Client: Which two sequences are we discussing? Numbering is sequential along each chain, so the nanobody positions don't follow an antibody scheme.

Consultant: The target is 4-carboxymuconolactone decarboxylase from Flavobacteriaceae, possibly one domain of it, and the binder is a nanobody.

Target sequence: MVGEDTFDRGMYVRRTVLGDAHVDRANGNKNEFNTDFQEFISHYAWGEIWTRPGLPKHSRSLITLAMLIPLNKKAEFKMHVKAAFNNGVTKDEIKEVILQSGIYCGLPAANDAMHSAEEVFTDLGIEY

Starting nanobody sequence: EVQLVESGGGLVQAGGSLRLSCVASGITIETNTLAWYRQPPGNERDWVATIIGQQTFYADSVKGRFTVSRDNAKNTLYLQMNSLEPEDTATYYCWDTDTKIWGQGTLVTVSS

Co-folded model of the target and the binder:
Amino acid sequence: MVGEDTFDRGMYVRRTVLGDAHVDRANGNKNEFNTDFQEFISHYAWGEIWTRPGLPKHSRSLITLAMLIPLNKKAEFKMHVKAAFNNGVTKDEIKEVILQSGIYCGLPAANDAMHSAEEVFTDLGIEY
Amino acid sequence: EVQLVESGGGLVQAGGSLRLSCVASGITIETNTLAWYRQPPGNERDWVATIIGQQTFYADSVKGRFTVSRDNAKNTLYLQMNSLEPEDTATYYCWDTDTKIWGQGTLVTVSS
């Protein structure tokens, strides 16, 4: 069972990676049905895993992007493309992850990921 | 309430420099993705620069002349504009990509 210190560290990391606006929107959308799930995310993902010293956050973002491509979770992938920039991942590195995924996850999934990444760049005003 | 307030615009001669400021309230500059846009007279808004995390991105037309930065202690975004040209004349806007809030703009006029 994770403690309050882990939750606080998790929330700090979550805000650093995803941005305050995203976390505030998620908190504003909390309700009786989803609160336990939101707390589970903050404790387990952000407090326990993302805080581990074994991989830097940069590497964790690359891994997360790669795992999301074959899961066909467009909204989650797009959120993590934006978040990856906060962790020092470059546009070129995102391209490399998608290229690699074409080999190991299949071209249809990688093609969708390429389009999703381009949507994020457009939303942020970033030339590509 | 999220608010972005730009300042530092004015009249400057070609070749000159200006530093624009965007003071934010209701958000934290350090953790949000922020951008500068500009709207030349009679034209649409054009992207100028984006800062996300510690990375910066620039439109080709301003690379090497403009620098975006932030001061987290003052919750302020900056745009340092050097080697200004008449085509840089525009109203410059600060934009928070996360909340979709625009500032009210600051006019920069570059005279030949």

Client: Where does the nanobody sit, and how are the effects known?

Consultant: Every structure and outcome here is computed from modelled interfaces, and none is measured in an experiment. The modelled site combines target helices, including Asp20, Asp24, Lys82 and Phe85, with loops around Gly88 to Thr90 and Gly125 to Glu127. In the binder's first loop, Thr31 hydrogen-bonds to target Asp20. In its second, Thr50 and Gln55 reach target backbone, Gly53 bonds to Asn86 through its own backbone, and Ile52 and Phe57 cover Phe85. In its third, Thr97 lies against Leu124 and Asp98 forms a salt bridge with Lys82. Framework Trp47 covers Gly125 to Glu127, while framework Asp60 sits uneasily near Glu127, a like charge.

Client: Start with the second loop. What does glutamine 55 to serine do?

Consultant: This replacement is expected to reduce affinity, so the parent sequence stays as it is. Gln55 hydrogen-bonds through its side chain to the backbone of target Phe85 and Val89 and rests on Gly88. The mutant has no reliable modelled pose, so its new contacts are unknown. Serine is also polar but shorter, and probably cannot span the same distance.

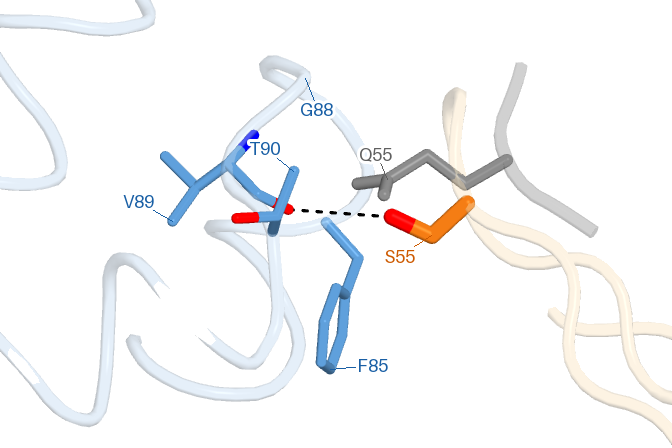
Glutamine 55 to serine, with the old side chain in gray, the new one in orange and target Phe85, Gly88, Val89 and Thr90 in blue. Here and below, any dashes link polar atoms that lie close in one sampled model; a bond that most other predictions lack is treated as absent in the text.

Client: And glutamine 55 to tyrosine, made together with tyrosine 58 to tryptophan?

Consultant: The double mutant underperforms the parent sequence in silico and is not kept. Gln55 has the backbone bonds just described, whereas Tyr58 has no steady contact with the target. Neither new side chain is placed reliably. A bulky aromatic ring may be a poor substitute for glutamine's slim polar side chain, but the two replacements are not separated here.

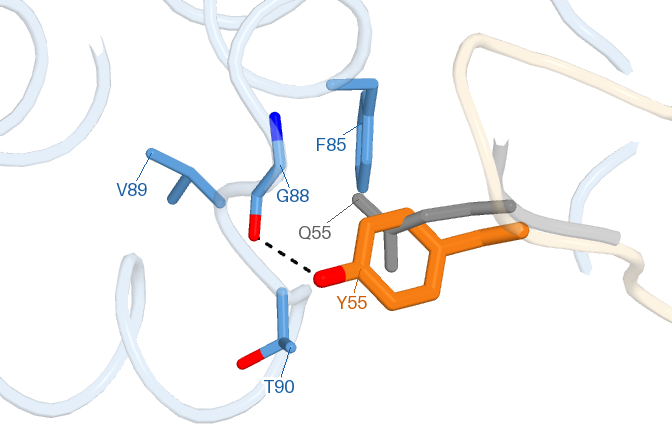
Glutamine 55 to tyrosine, beside target Phe85, Gly88, Val89 and Thr90.

Client: What about isoleucine 52 to valine with phenylalanine 57 to histidine?

Consultant: Predicted affinity is lower, and the parent sequence is unchanged. Ile52 lies on target Lys82 and Phe85, and Phe57 covers Phe85 and Ile126. The model gives no dependable view of the replacements. Valine is smaller than isoleucine and histidine more polar than phenylalanine, so lost greasy contact is a plausible cause, though the share of each is unknown.

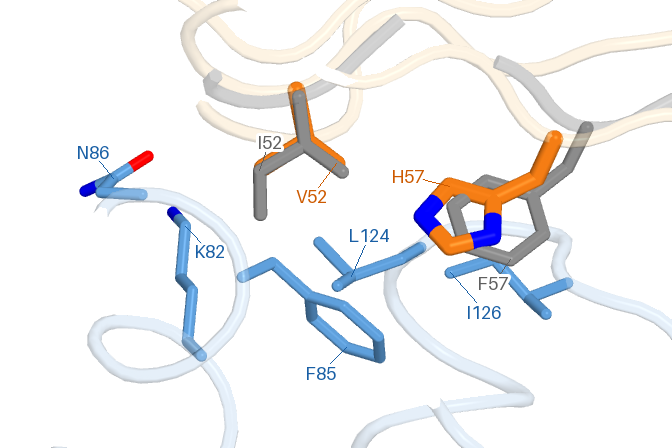
Isoleucine 52 to valine and phenylalanine 57 to histidine, near target Lys82, Phe85, Asn86, Leu124 and Ile126.

Client: Between those two sits a glycine. What does glycine 53 to asparagine do?

Consultant: It comes out behind in the prediction, so glycine stays. Gly53 uses its own backbone to hydrogen-bond to target Asn86. How asparagine sits is not resolved. Glycine has no side chain, so the added bulk may disturb this close approach.

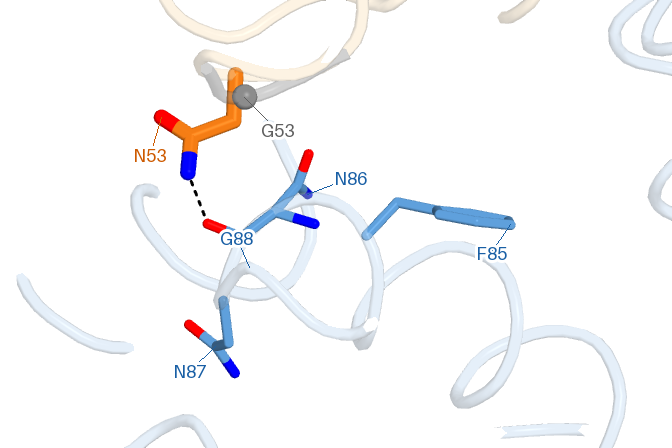
Glycine 53 to asparagine, with target Phe85, Asn86, Asn87 and Gly88.

Client: Turning to the first loop, what is the effect of asparagine 32 to tyrosine?

Consultant: This replacement is expected to enhance affinity, and the mutant becomes the new parent sequence. Asn32 makes only marginal contact with target Asp20 and Ala21. Tyr32 lies firmly against both and adds a hydrogen bond to Asp24. Tyrosine likely helps because it brings a broad ring and a polar hydroxyl together.

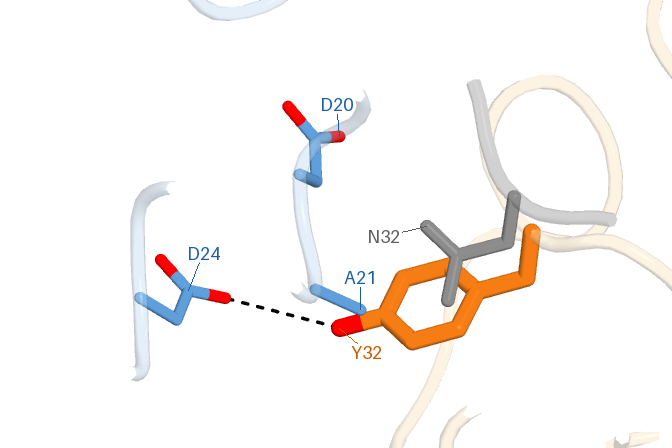
Asparagine 32 to tyrosine, facing target Asp20, Ala21 and Asp24.

Client: With tyrosine 32 in place, consider the third loop: threonine 97 to tyrosine plus aspartate 98 to glycine.

Consultant: Predicted binding is reduced, and neither replacement is carried forward. Thr97 touches target Leu124, while Asp98 rests on Ala21 and forms a salt bridge with Lys82. The mutant's pose is too uncertain to read. Glycine has no charge to offer Lys82, which probably hurts, but tyrosine 97 may contribute too.

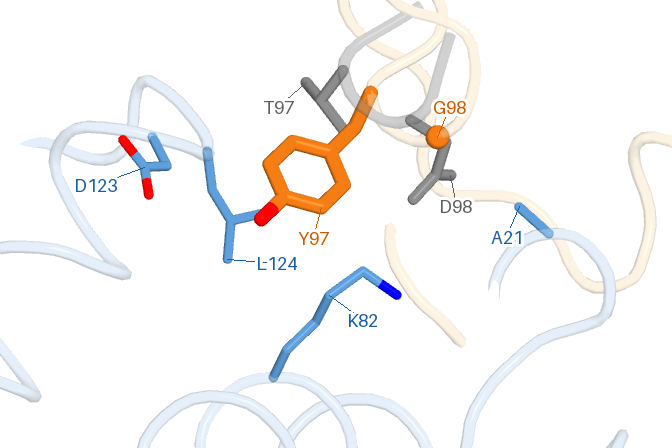
Threonine 97 to tyrosine and aspartate 98 to glycine, around target Ala21, Lys82, Asp123 and Leu124.

Client: How does threonine 31 to aspartate fare alongside threonine 97 to isoleucine?

Consultant: The pair falls behind the parent sequence in the prediction and is dropped. Thr31 packs against target Asp20 and hydrogen-bonds to it, and Thr97 touches Leu124. No trustworthy contacts are available for the mutant. Aspartate 31 would put a negative charge near another one, a likely penalty, although isoleucine 97 cannot be cleared of blame.

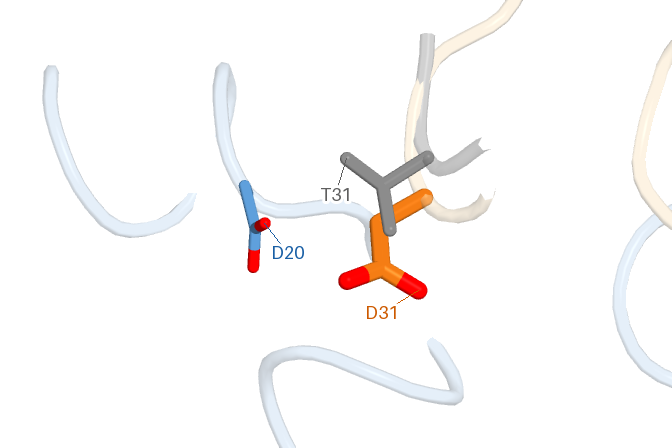
Threonine 31 to aspartate, opposite target Asp20.

Client: What if tyrosine 32 to phenylalanine is combined with aspartate 98 to glutamate?

Consultant: Predicted affinity is much lower, so both residues remain as they were. Tyr32 packs on target Asp20 and Ala21 and hydrogen-bonds to Asp24, while Asp98 pairs with Lys82. The modelled pose is unreliable. Phenylalanine keeps the ring but loses the hydroxyl, and glutamate keeps the charge on a longer side chain. Either change could matter, and this mutant doesn't show which dominates.

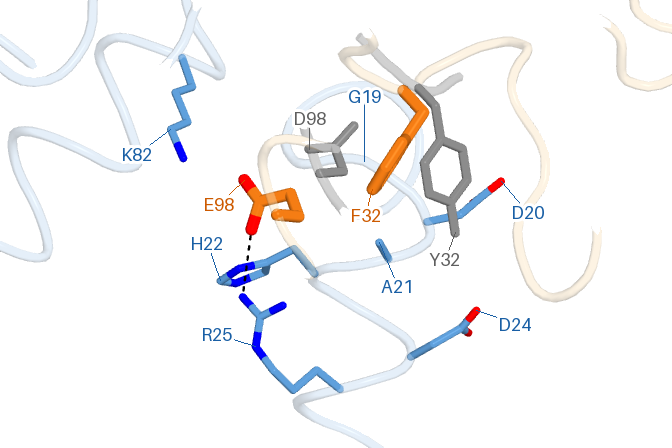
Tyrosine 32 to phenylalanine and aspartate 98 to glutamate, with target Gly19, Asp20, Ala21, His22, Asp24, Arg25 and Lys82.

Client: Take phenylalanine 57 to isoleucine by itself.

Consultant: Predicted binding is essentially unchanged, and the parent sequence keeps phenylalanine. Phe57 covers target Phe85 and Ile126, whereas Ile57 retains only the contact with Ile126. Both side chains are greasy, which may be why the loss of one contact costs so little.

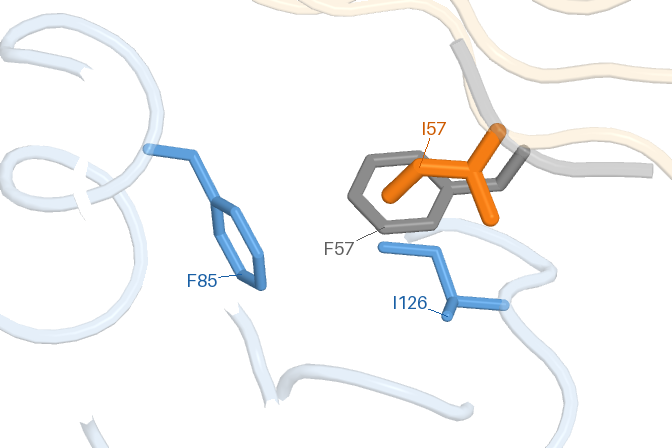
Phenylalanine 57 to isoleucine, against target Phe85 and Ile126.

Client: And threonine 50 to tyrosine, at the start of the second loop?

Consultant: This mutant is expected to have much weaker affinity, so threonine stays. Thr50 hydrogen-bonds through its side chain to the backbone of target Leu124. Where tyrosine goes is not modelled with confidence. It also has a hydroxyl, but on a far bulkier side chain, so lack of room is the likeliest problem.

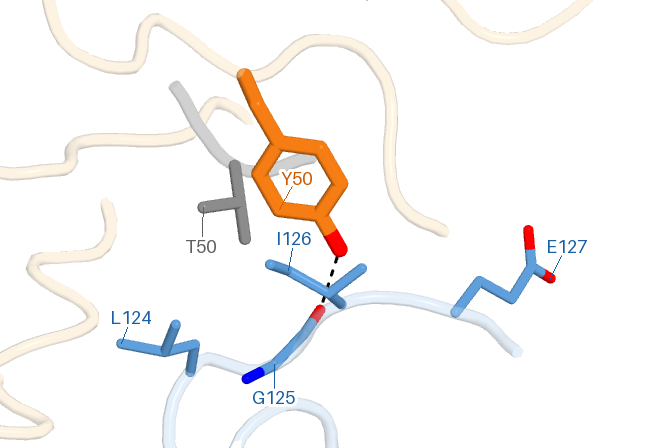
Threonine 50 to tyrosine, near target Leu124, Gly125, Ile126 and Glu127.

Client: Does tyrosine 32 to phenylalanine behave differently when paired with glutamine 55 to valine?

Consultant: It strongly underperforms in silico, and the parent sequence is retained. Tyr32 supplies ring contact and the bond to target Asp24, and Gln55 bonds to the backbone of Phe85 and Val89. The new arrangement is unclear. Both replacements remove polar groups, so lost hydrogen bonding is a reasonable inference, but its split between the positions is unknown.

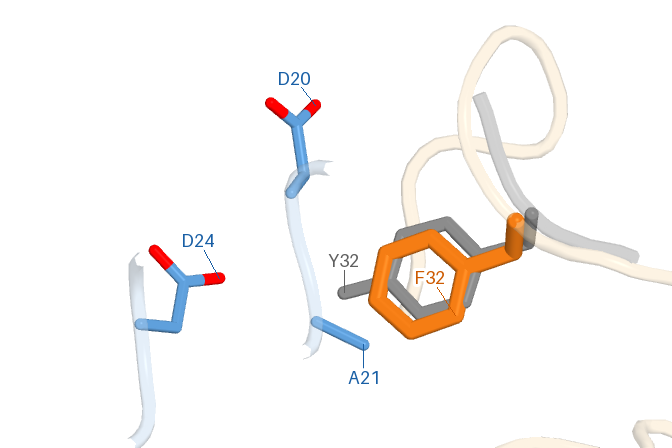
Tyrosine 32 to phenylalanine, with target Asp20, Ala21 and Asp24.

Client: Try threonine 31 to methionine with glutamine 55 to lysine.

Consultant: The prediction puts this mutant far behind, and nothing is carried forward. Thr31 hydrogen-bonds to target Asp20, and Gln55 holds the backbone of Phe85 and Val89. No firm pose exists for the new side chains. Methionine cannot hydrogen-bond to Asp20 as threonine does, a probable loss, while lysine's effect cannot be isolated.

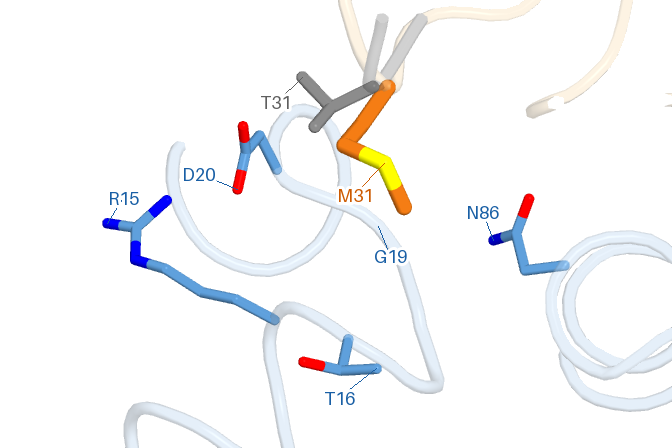
Threonine 31 to methionine, with target Arg15, Thr16, Gly19, Asp20 and Asn86.

Client: What does aspartate 98 to glutamate do alone?

Consultant: It lowers predicted affinity, so aspartate remains in the parent sequence. Asp98 rests on target Ala21 and pairs with Lys82, while glutamate's contacts are uncertain. The charge is the same, so the longer side chain probably fits less well. This single replacement shows that glutamate is unfavorable in its own right. The earlier pairing with phenylalanine 32 fares worse still, which hints that phenylalanine adds to the damage.

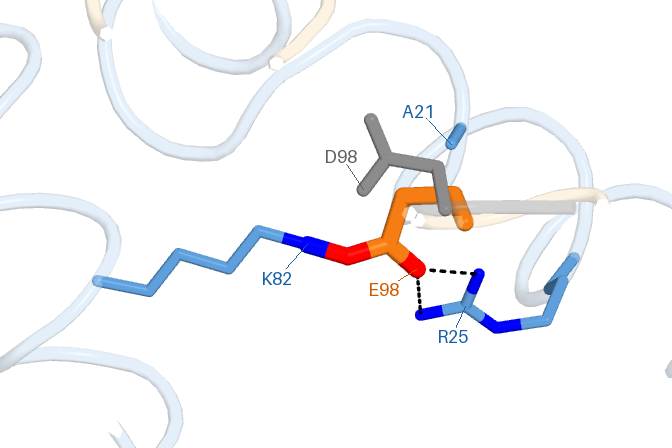
Aspartate 98 to glutamate, facing target Ala21, Arg25 and Lys82.

Client: Now tyrosine 58 to valine together with threonine 97 to asparagine.

Consultant: The mutant outperforms the parent sequence in silico, and both replacements are carried forward. Tyr58 barely meets target Glu127, and Val58 has no steady contact. Thr97 touches Leu124, whereas Asn97 hydrogen-bonds to Lys82 and Asp123, including the latter's backbone. Binder Lys100 also gains a salt bridge with Asp123. In exchange, Tyr32 loses its bond to Asp24 and Trp47 its bond to the Gly125 backbone. The added polar and charged contacts may outweigh those losses, but credit cannot be divided between the replacements.

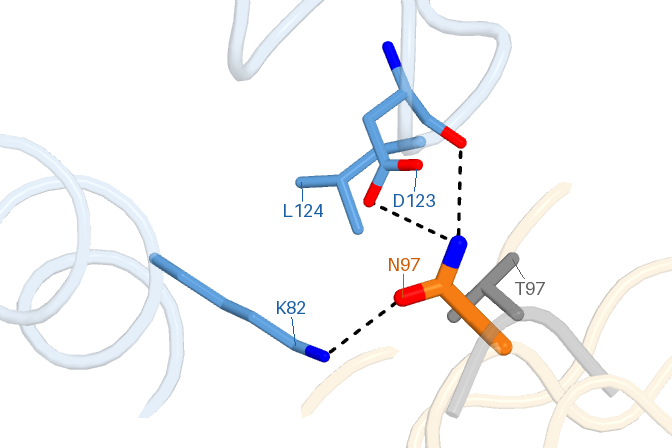
Threonine 97 to asparagine, near target Lys82, Asp123 and Leu124.

Client: On that new parent sequence, what happens with threonine 31 to arginine and threonine 99 to aspartate?

Consultant: Predicted affinity is much higher, and this double mutant becomes the parent sequence. Thr31 packs on target Asp20 with one hydrogen bond. Arg31 forms a salt bridge with Asp20, adds a backbone-to-backbone hydrogen bond there and also packs on Arg15. Thr99 has no steady contact, and Asp99 only grazes Ala21 and Arg25. Opposite charges at Arg31 and Asp20 offer the clearest explanation, though the pair is not tested apart.

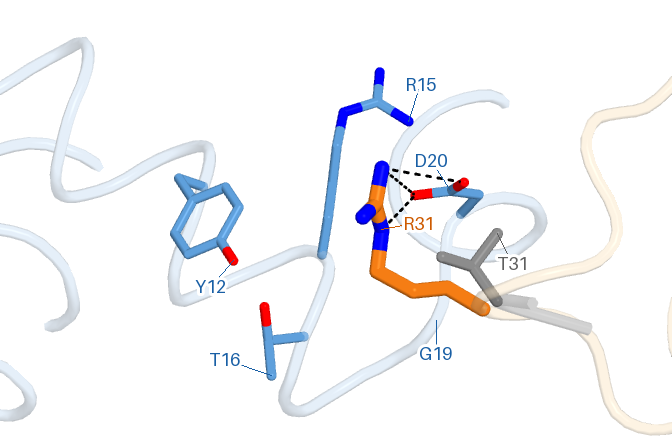
Threonine 31 to arginine, with target Tyr12, Arg15, Thr16, Gly19 and Asp20.

Client: Then threonine 50 to valine with asparagine 97 to arginine?

Consultant: This pair is expected to reduce affinity sharply, and the parent sequence stands. Thr50 hydrogen-bonds to the backbone of target Leu124. Asn97 now has only light contact with Lys82, Asp123 and Leu124. The mutant's own pose is not dependable. Valine is close to threonine in size but lacks the hydroxyl, so the lost bond probably matters; arginine's share is unresolved.

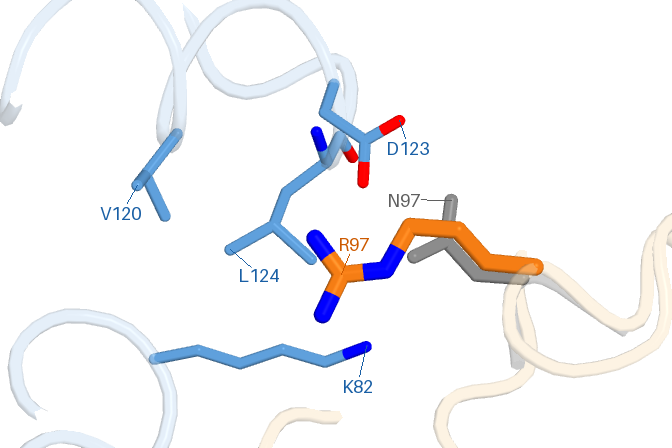
Asparagine 97 to arginine, laid onto the earlier design's pose beside target Lys82, Val120, Asp123 and Leu124.

Client: And tyrosine 32 to aspartate with glutamine 55 to phenylalanine?

Consultant: The mutant comes out far behind in the prediction, so neither replacement is kept. Tyr32 packs on target Asp20 and Ala21, but Asp32 has no steady contact. Phe55 covers Phe85, Gly88, Val89 and Thr90, yet gives up glutamine's backbone bonds. Elsewhere, Arg31 loses its backbone bond to Asp20, Gly53 its bond to Asn86, and Ile52 its contact with Asn86. A negative charge near Asp20 is probably unwelcome, and phenylalanine's extra contact does not rescue the pair.

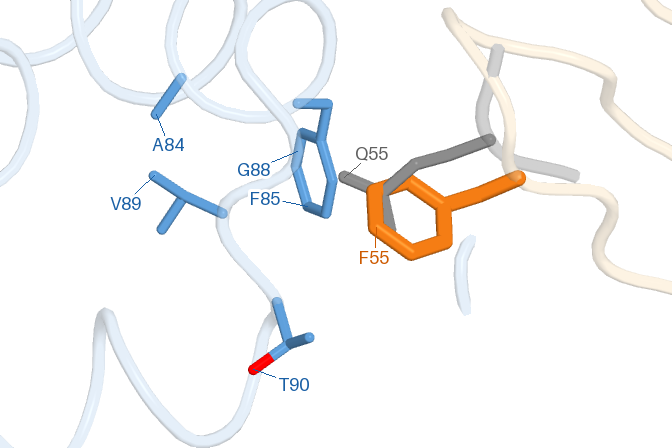
Glutamine 55 to phenylalanine, against target Ala84, Phe85, Gly88, Val89 and Thr90.

Client: Which sequence is best overall?

Consultant: It is the one carrying arginine 31, tyrosine 32, valine 58, asparagine 97 and aspartate 99. Its predicted affinity is far higher than that of the starting sequence, and its modelled interface is confident.

Best nanobody sequence: EVQLVESGGGLVQAGGSLRLSCVASGITIERYTLAWYRQPPGNERDWVATIIGQQTFVADSVKGRFTVSRDNAKNTLYLQMNSLEPEDTATYYCWDNDDKIWGQGTLVTVSS

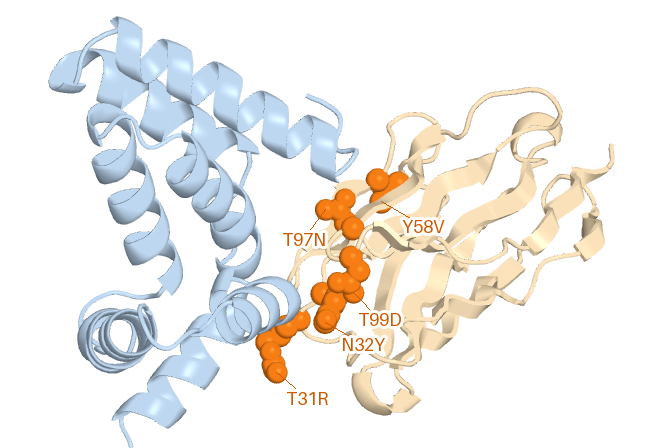
The whole complex, with the target in pale blue, the nanobody in pale orange and the side chains that differ from the start as orange spheres.

Client: What, then, does this target want from a binder?

Consultant: The predictions favor a positive side chain at position 31 to meet target Asp20, and a broad aromatic at 32 over Asp20 and Ala21. Negative charge at either place looks unwise, though aspartate is tried only in pairs there. Tyrosine's hydroxyl may help, but its bond to Asp24 is absent from the best model.

Position 50 favors a small side chain with a hydroxyl for the Leu124 backbone, and 55 favors glutamine for the backbone of Phe85 and Val89. Every replacement tried at 55 does worse, although only serine is tested alone. Glycine suits 53. Isoleucine at 52 and a greasy side chain at 57 cover Phe85 and its surroundings, and 57 accepts isoleucine as readily as phenylalanine.

In the third loop, aspartate 98 suits Lys82, and even glutamate is predicted to be worse. Asparagine 97 appears in the better designs, but its own contribution is unproven, and its contacts are light in the best one. Lysine 100 answers Asp123 with opposite charge. Trp47 covers Gly125 to Glu127, and Asp60 still faces the like charge of Glu127, a weakness that no mutant here addresses.